# Substitutions in a nanobody against holo-[acyl-carrier-protein] synthase

The target is bacterial holo-[acyl-carrier-protein] synthase, and the binder is a 117-residue nanobody (VHH). All structures and changes in binding described here come from a computational model that judges predicted interfaces, and none is measured.

Target sequence: MKIFLGNDICEIERIGEVFSKYGKKFLTRTFTELEIKYCLSNPNLTAQRLAVRFAVKEAVSKALGVGINKLGWDKGINWKDVEVVRGDNGAVKTRLFNKAKAFEEKLGINEWAVSVSHSRTDALATVIGYSSFPS

Starting design: QVQLVESGGGLVQPGGSLRLSCAASRSISPDSVMGWYRQAPGKERESVASHHPGGYIYYADSVKGRFTISRDNAKNTVYLQMNSLKPEDTAVYYCTTGNFLTREHSWGQGTQVTVSS

Here is the predicted structure of the unmutated complex.
Amino acid sequence: MKIFLGNDICEIERIGEVFSKYGKKFLTRTFTELEIKYCLSNPNLTAQRLAVRFAVKEAVSKALGVGINKLGWDKGINWKDVEVVRGDNGAVKTRLFNKAKAFEEKLGINEWAVSVSHSRTDALATVIGYSSFPS
Amino acid sequence: QVQLVESGGGLVQPGGSLRLSCAASRSISPDSVMGWYRQAPGKERESVASHHPGGYIYYADSVKGRFTISRDNAKNTVYLQMNSLKPEDTAVYYCTTGNFLTREHSWGQGTQVTVSS
Repeated sequence: MKIFLGNDICEIERIGEVFSKYGKKFLTRTFTELEIKYCLSNPNLTAQRLAVRFAVKEAVSKALGVGINKLGWDKGINWKDVEVVRGDNGAVKTRLFNKAKAFEEKLGINEWAVSVSHSRTDALATVIGYSSFPS
Repeated sequence: QVQLVESGGGLVQPGGSLRLSCAASRSISPDSVMGWYRQAPGKERESVASHHPGGYIYYADSVKGRFTISRDNAKNTVYLQMNSLKPEDTAVYYCTTGNFLTREHSWGQGTQVTVSS
């Protein structure tokens, strides 16, 4: 079985600094509407929640073997091509769209395992893309 | 630590209005979030509205269109204008501020809002 591993560590304070400086521009370029709603629903945890989602998006880009697009670069995926969602049991899941979905299909990935954790200062995300056959 | 003091709570009939105020003991950075939570008896505390850096404003779906958050930096005060109040809005309302850059995080003591006939 071929697996595609990515991880990322994201400084919560750094995310808080970027959000403090750029506000709406940062949020709407980087996160989907669902992600923004969840992260802002607790203003004391906003920076932590944003950092976790940022780390997942980075980890997925690494697992796909590509970068995330920036001003003047468009050969990778976009931030909003990876959406972090909460499952029924509170587990973190991810959904891929657009360019990220295309890379997922090219690599034969149909399942993602996602694990996230944080300290006071850092958020960690680990993702594994793989192919599975139900039952 | 910043001290936060809420005021403006009280008893009001359904459809009525109240304006909550939250005064900070000292200047709050424009880069800080200031927000309002509420907690009804036997329920978990929930975010109601928050004013974020860059002027981004969040409202819970249950209050959107009825509540308005505003901020007066000169007075170190955040307000919550609550219109078209419903019995479901009955709760203790808490003011909060947070800033990861300064690590400041504070809660007020809460003010009771009761919407009843």

Residues are numbered sequentially along each chain, without an antibody numbering scheme. The starting design does not settle into a reliable position on the target, so its contacts cannot be assigned. It serves as the current lead until a variant surpasses it.

## Design 1: S50D

S50D puts a negative charge in the binder's CDR2, where Ser50 has no assignable contacts. Should this substitution be made, recognition of the target is predicted to deteriorate. The variant also lacks a dependable pose, leaving no structural explanation, and Ser50 stays.

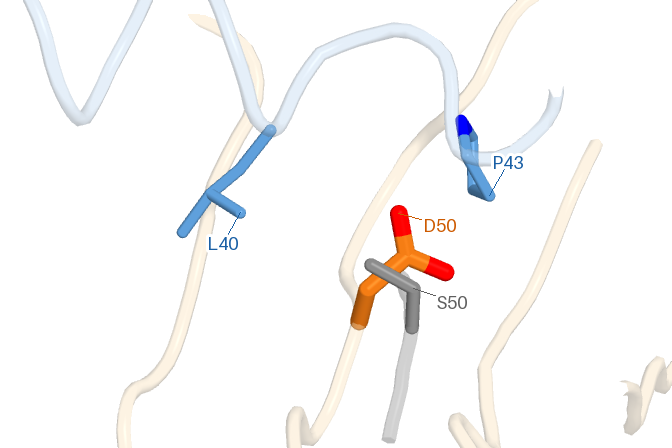
S50D near target Leu40 and Pro43, with the old side chain in gray, the new one in orange and target residues in blue. Each close-up shows one of several predicted models, with close polar atoms joined by dashes; only those that persist from model to model count as bonds in the text.

## Design 2: P53G

P53G exchanges a rigid CDR2 proline, with no known target partner, for flexible glycine. Predicted binding strength seems lower than for the current lead. The placement remains uncertain. A looser loop could be responsible, but no contacts are available to support that idea. Pro53 is kept.

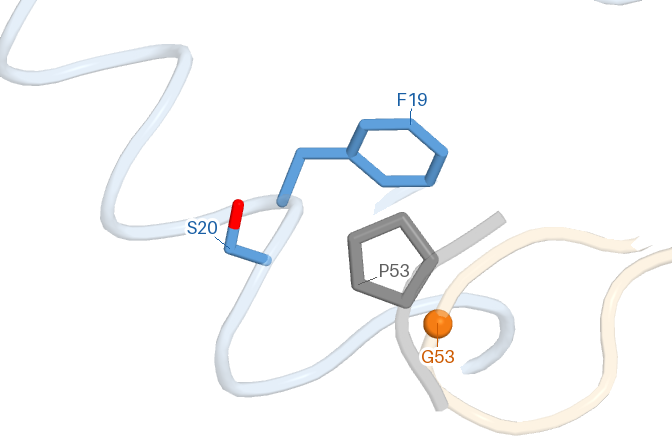
P53G with target Phe19 and Ser20.

## Design 3: S50N and Y56F

Within CDR2, S50N introduces an amide and Y56F removes a hydroxyl. Neither original residue has defined contacts. In the model, the pair appears to compromise binding. No convincing pose emerges, and the effects of the two substitutions cannot be separated. Both are dropped.

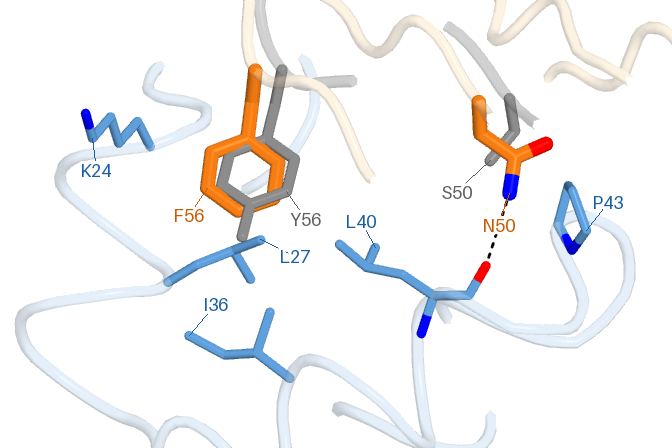
Y56F and S50N with target Lys24, Leu27, Ile36, Leu40 and Pro43.

## Design 4: H52Y

H52Y replaces a CDR2 histidine, whose contacts are likewise unresolved, with a larger aromatic residue. With this substitution, recognition of the target is expected to improve greatly.

The nanobody now adopts a well-defined pose. Tyr52 lies against target Phe19, Leu40, Pro43 and Thr46, and it hydrogen-bonds to Thr46 and the Leu40 backbone. Its ring probably anchors the binder by covering this largely nonpolar patch, where two helices and a loop come together. The H52Y variant becomes the current lead.

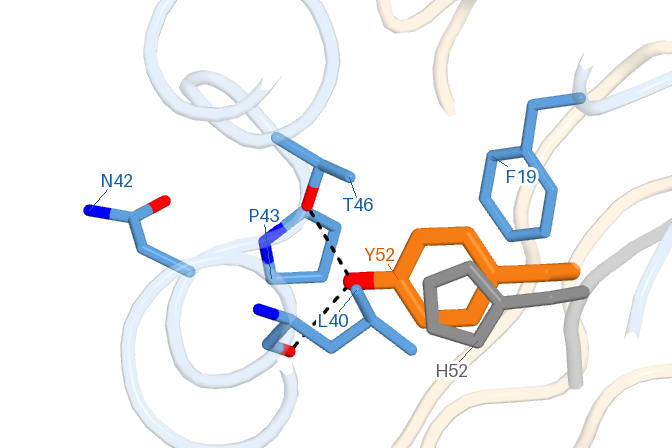
H52Y with target Phe19, Leu40, Asn42, Pro43 and Thr46.

## Design 5: H105S

H105S shortens a CDR3 residue that rests against Asn44, in a target loop, and forms a hydrogen bond with it. Computed binding strength seems level with the current lead. Ser105 only grazes Asn44, which suggests that the histidine's interaction contributes little. The lead retains His105.

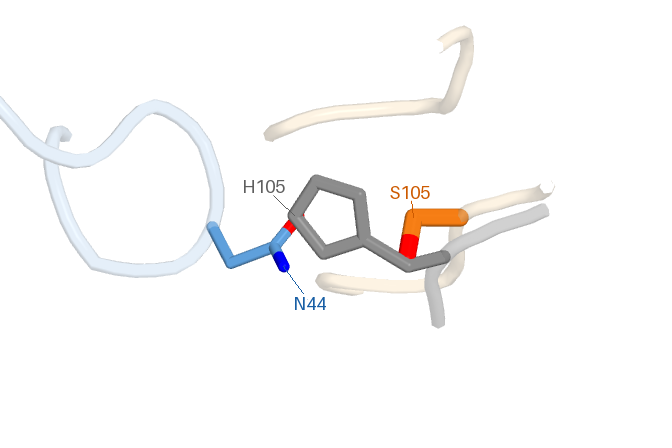
H105S beside target Asn44.

## Design 6: Y58T

Binder Tyr58, in CDR2, leans on Leu40 and Ser41 at the end of a target helix. Y58T trades its ring for a short, branched side chain. According to the prediction, this appears to compromise binding severely. The complex loses its defined pose, plausibly because threonine cannot cover the same surface. Tyr58 stays.

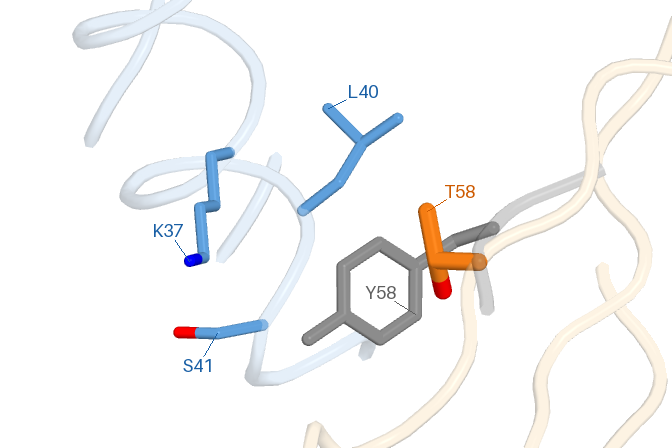
Y58T with target Lys37, Leu40 and Ser41.

## Design 7: H105G

H105G removes the CDR3 side chain that packs against and hydrogen-bonds to target Asn44. If it is made, recognition is predicted to continue essentially unaltered. Gly105 has no lasting target contact, and binder Phe100 loses touch with target Thr46. Together with the serine result, this suggests that the side chain at 105 is dispensable. The lead is unchanged.

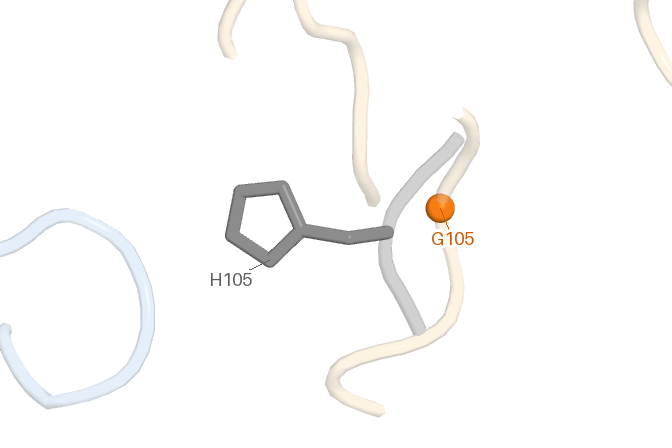
H105G, with the old binder superimposed on the new pose and no target residue near enough to draw.

## Design 8: Y56K and R103H

Y56K alters a CDR2 tyrosine that spreads across target Phe19, Lys24, Leu27, Ile36 and Leu40. R103H alters a CDR3 arginine that only brushes target Ile12, Asn44, Gln48 and Arg120. Modelled binding strength for this variant seems far lower than for the current lead.

No reliable pose survives. Lysine at 56 is the likelier cause, since it would replace a ring with a positive charge beside nonpolar residues and Lys24. Neither substitution is tested alone, however, and both are discarded.

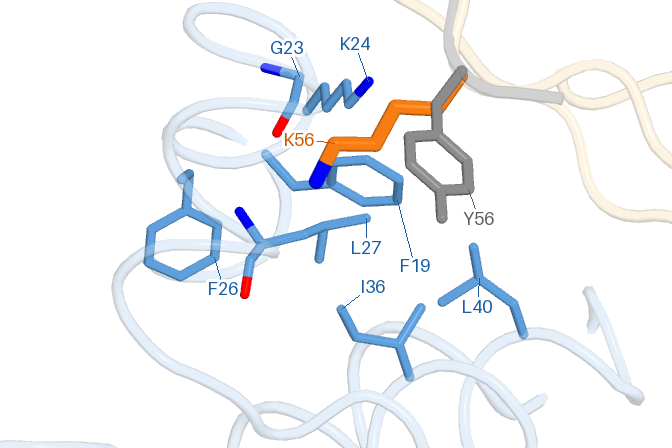
Y56K with the variant superimposed on the earlier design's pose, showing target residues including Phe19, Lys24, Leu27, Ile36 and Leu40.

## Design 9: Y52I

Y52I puts a branched aliphatic residue in place of the CDR2 ring that contacts target Phe19, Leu40, Pro43 and Thr46 and hydrogen-bonds to Leu40 and Thr46. In the calculation, it appears to compromise binding heavily. The binder's position becomes uncertain again. Hydrophobicity alone seems insufficient here, perhaps because isoleucine lacks the ring's reach and flat face. Tyr52 remains.

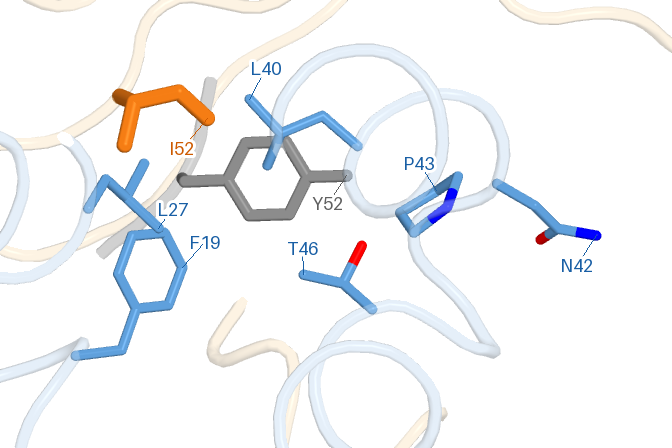
Y52I with target Phe19, Leu27, Leu40, Asn42, Pro43 and Thr46.

## Design 10: G54Q and L101V

G54Q adds a polar side chain in CDR2, where Gly54 scarcely reaches target Ser20. L101V shortens a CDR3 residue that sits on target Gly16. Should both be made, recognition is expected to improve.

Gln54 hydrogen-bonds to the Ser20 backbone and packs against Lys21 and Gly23, around the end of a target helix. Val101 rests on Glu13 and Glu17 of that same helix, and the binder's framework Tyr37 gains a hydrogen bond to target Asn42. Glutamine's reach, valine's compact fit or both may account for the gain. The pair is carried forward in the current lead.

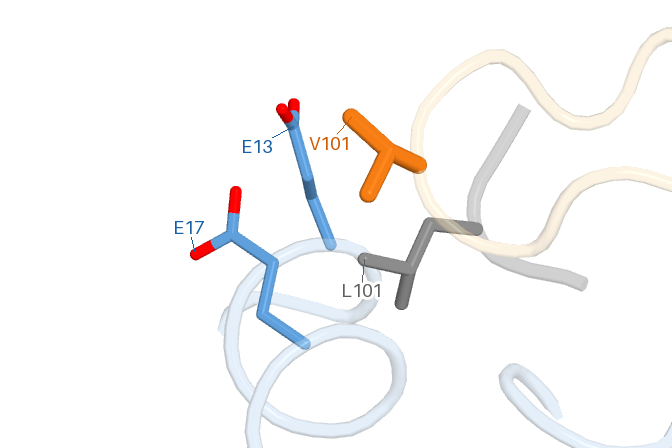
L101V with target Glu13 and Glu17, the old binder superimposed on the new pose.

## Design 11: D31S

D31S removes a negative charge from CDR1, where Asp31 makes only glancing contact with target Ser20. Its predicted binding strength seems about equal to that of the current lead. Ser31 touches Ser20 just as lightly, so the charge probably matters little at this edge of the interface. Asp31 is retained.

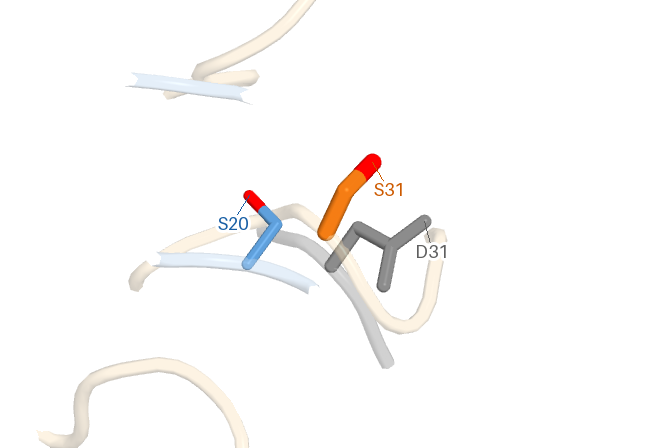
D31S beside target Ser20.

## Design 12: F100L

F100L swaps aromatic for aliphatic at a CDR3 position that packs against target Gly16, Phe19 and Thr46. By the model's estimate, it appears to boost binding.

Leu100 keeps the same partners, while binder Arg103 now settles against target Ile12. The smaller leucine may fit more comfortably between the target helices and let CDR3 seat better, although its own contacts do not explain the gain. F100L joins the current lead.

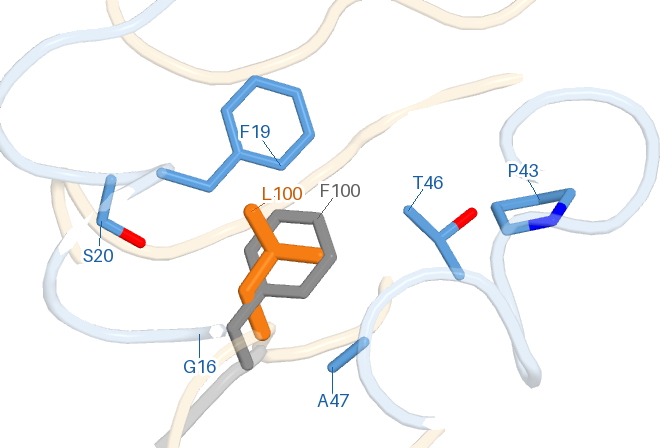
F100L with target Gly16, Phe19, Ser20, Pro43, Thr46 and Ala47.

## Design 13: Y52H

Y52H restores the original histidine where Tyr52 covers target Phe19, Leu40, Pro43 and Thr46 and makes its hydrogen bonds. With this reversion, predicted recognition deteriorates sharply.

His52 still meets Phe19 and Leu40 but loses Pro43, Thr46 and the hydrogen bonds. Binder Ser47 now touches target Ser41 and hydrogen-bonds to its backbone, and binder Ser50 reaches Pro43, yet these additions do not compensate. The smaller, more polar ring probably leaves the patch poorly filled. The lead keeps Tyr52.

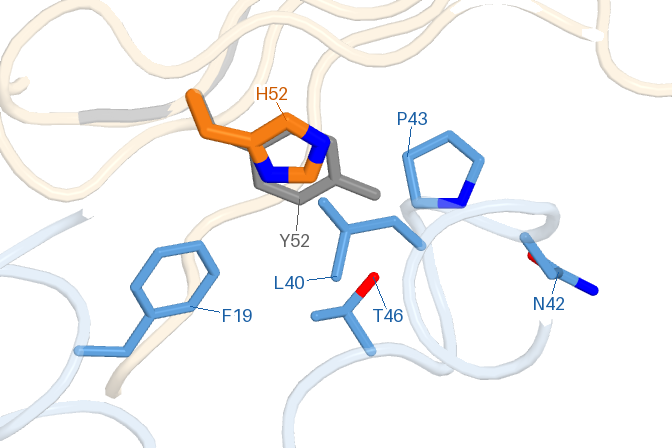
Y52H with target Phe19, Leu40, Asn42, Pro43 and Thr46.

## Design 14: V101Y

V101Y places a large ring in CDR3 where valine contacts target Glu13 and Glu17. Computed binding strength seems lower than for the current lead. Tyr101 lies further along the helix, on Gly16, Glu17 and Ser20, and gives up Glu13. A compact side chain may sit better on this polar helix face. Val101 stays.

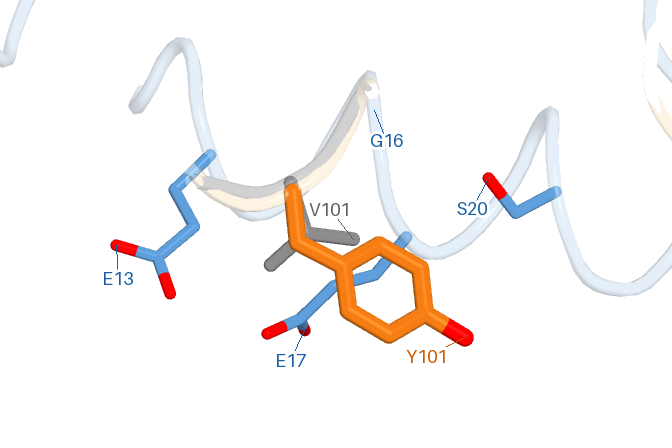
V101Y with target Glu13, Gly16, Glu17 and Ser20.

## Design 15: Y58R and H105F

Y58R puts a positive charge where the CDR2 tyrosine lies on target Leu40 and Ser41. H105F replaces the CDR3 histidine that hydrogen-bonds to target Asn44. In the prediction, the combination appears to compromise binding badly.

Arg58 keeps the tyrosine's partners, and Phe105 touches Pro43 and Asn44 without a hydrogen bond. Elsewhere, binder Asp31 parts from target Ser20, and binder Tyr56 from target Ile36. Arginine may be a poor stand-in for the ring, especially near target Lys37, but added bulk at 105 could also be responsible. Neither substitution is kept.

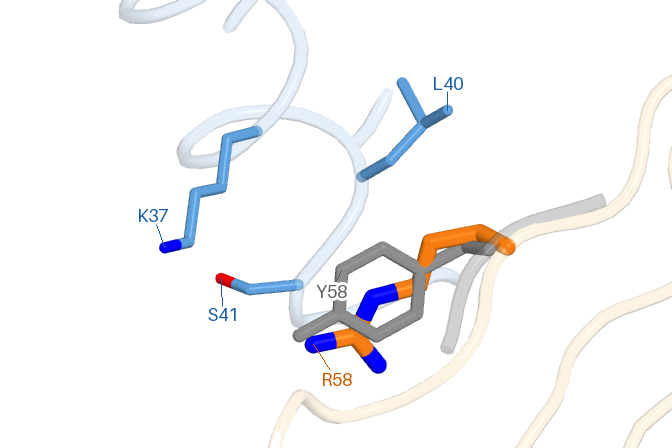
Y58R with target Lys37, Leu40 and Ser41.

## Design 16: P53G and Y58F

Both substitutions lie in CDR2. P53G removes a proline that now rests on target Ser20, and Y58F takes the hydroxyl from the ring on Leu40 and Ser41. Should the two be made, recognition is predicted to deteriorate greatly.

Gly53 holds no steady contact, and neighboring Gln54 loses target Lys21. Phe58 retains Leu40 and Ser41 and adds Lys37. Because P53G alone also lowers predicted binding in the starting design, a loosened CDR2 is a reasonable suspect, though the missing hydroxyl may contribute. The lead is unchanged.

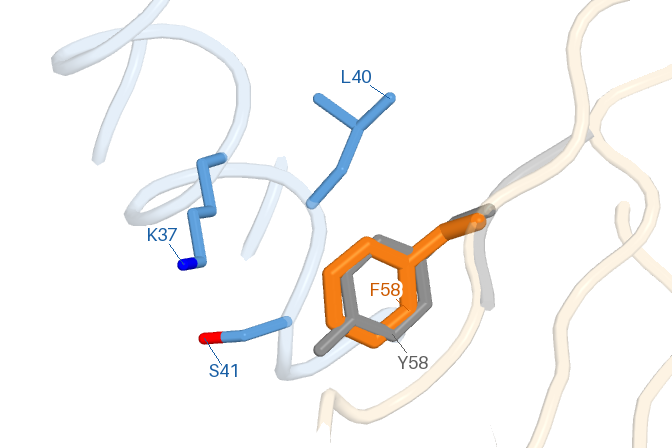
Y58F with target Lys37, Leu40 and Ser41.

## Design 17: Y52F

Y52F removes the hydroxyl through which binder Tyr52 hydrogen-bonds to target Thr46 and the Leu40 backbone. Modelled binding strength seems on a par with the current lead. Phe52 loses those bonds but still covers Phe19, Leu40, Pro43 and Thr46. Given the histidine and isoleucine results, the six-membered ring probably supplies most of this position's value. With no clear gain, Tyr52 stays.

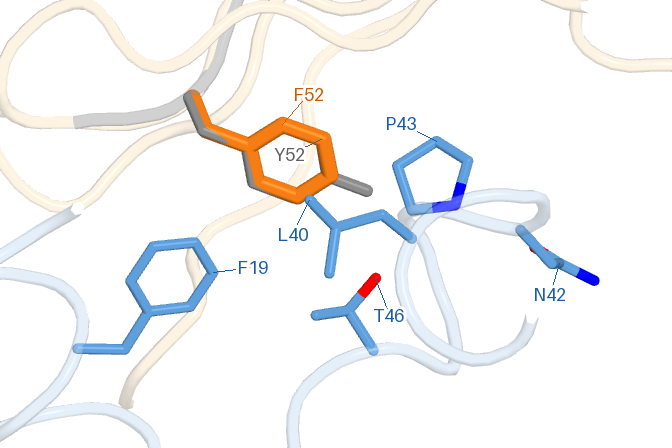
Y52F with target Phe19, Leu40, Asn42, Pro43 and Thr46.

## The resulting design

The best overall is design 12, which carries H52Y, G54Q, F100L and L101V. It has a confidently modelled interface and is predicted to bind far better than the starting design.

Final sequence: QVQLVESGGGLVQPGGSLRLSCAASRSISPDSVMGWYRQAPGKERESVASHYPQGYIYYADSVKGRFTISRDNAKNTVYLQMNSLKPEDTAVYYCTTGNLVTREHSWGQGTQVTVSS

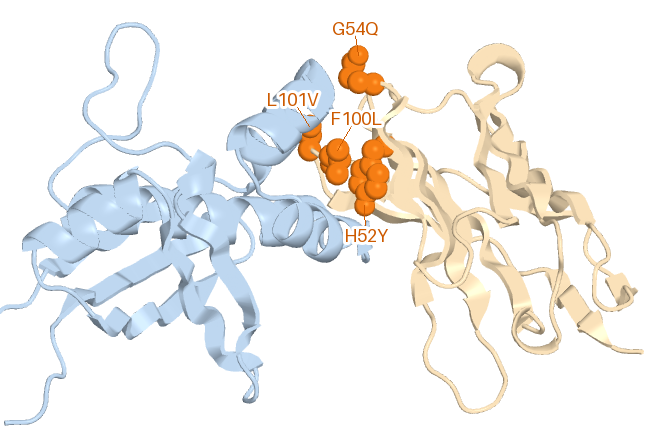
The whole final complex, with the target in pale blue, the binder in pale orange and side chains that differ from the start as orange spheres.

## What the target wants from a binder

The predictions favor an aromatic CDR2 laid over the target's nonpolar surface around Phe19 and Leu40. Binder position 52 matters most clearly: tyrosine and phenylalanine both serve, while histidine and isoleucine fall far short. Tyr58 is worth preserving against target Leu40 and Ser41. So are Tyr56, against target Leu27, Ile36 and Leu40, and Pro53, against Ser20, although the evidence for Tyr56 comes only from paired substitutions.

In CDR3, the model prefers leucine to phenylalanine at 100 and valine to tyrosine at 101. Val101 is favored together with Gln54, whose amide reaches the target backbone. The framework adds a hydrogen bond from Tyr37 to target Asn42 and a salt bridge from Asp61 to target Lys37, neither tested by substitution. Binder positions 31 and 105 tolerate the small residues tried.

The predictions argue against losing the ring at 52 or 58, placing glycine at 53, or using bulky aromatics at 100 and 101. More tentatively, they discourage positive charges at 56 and 58.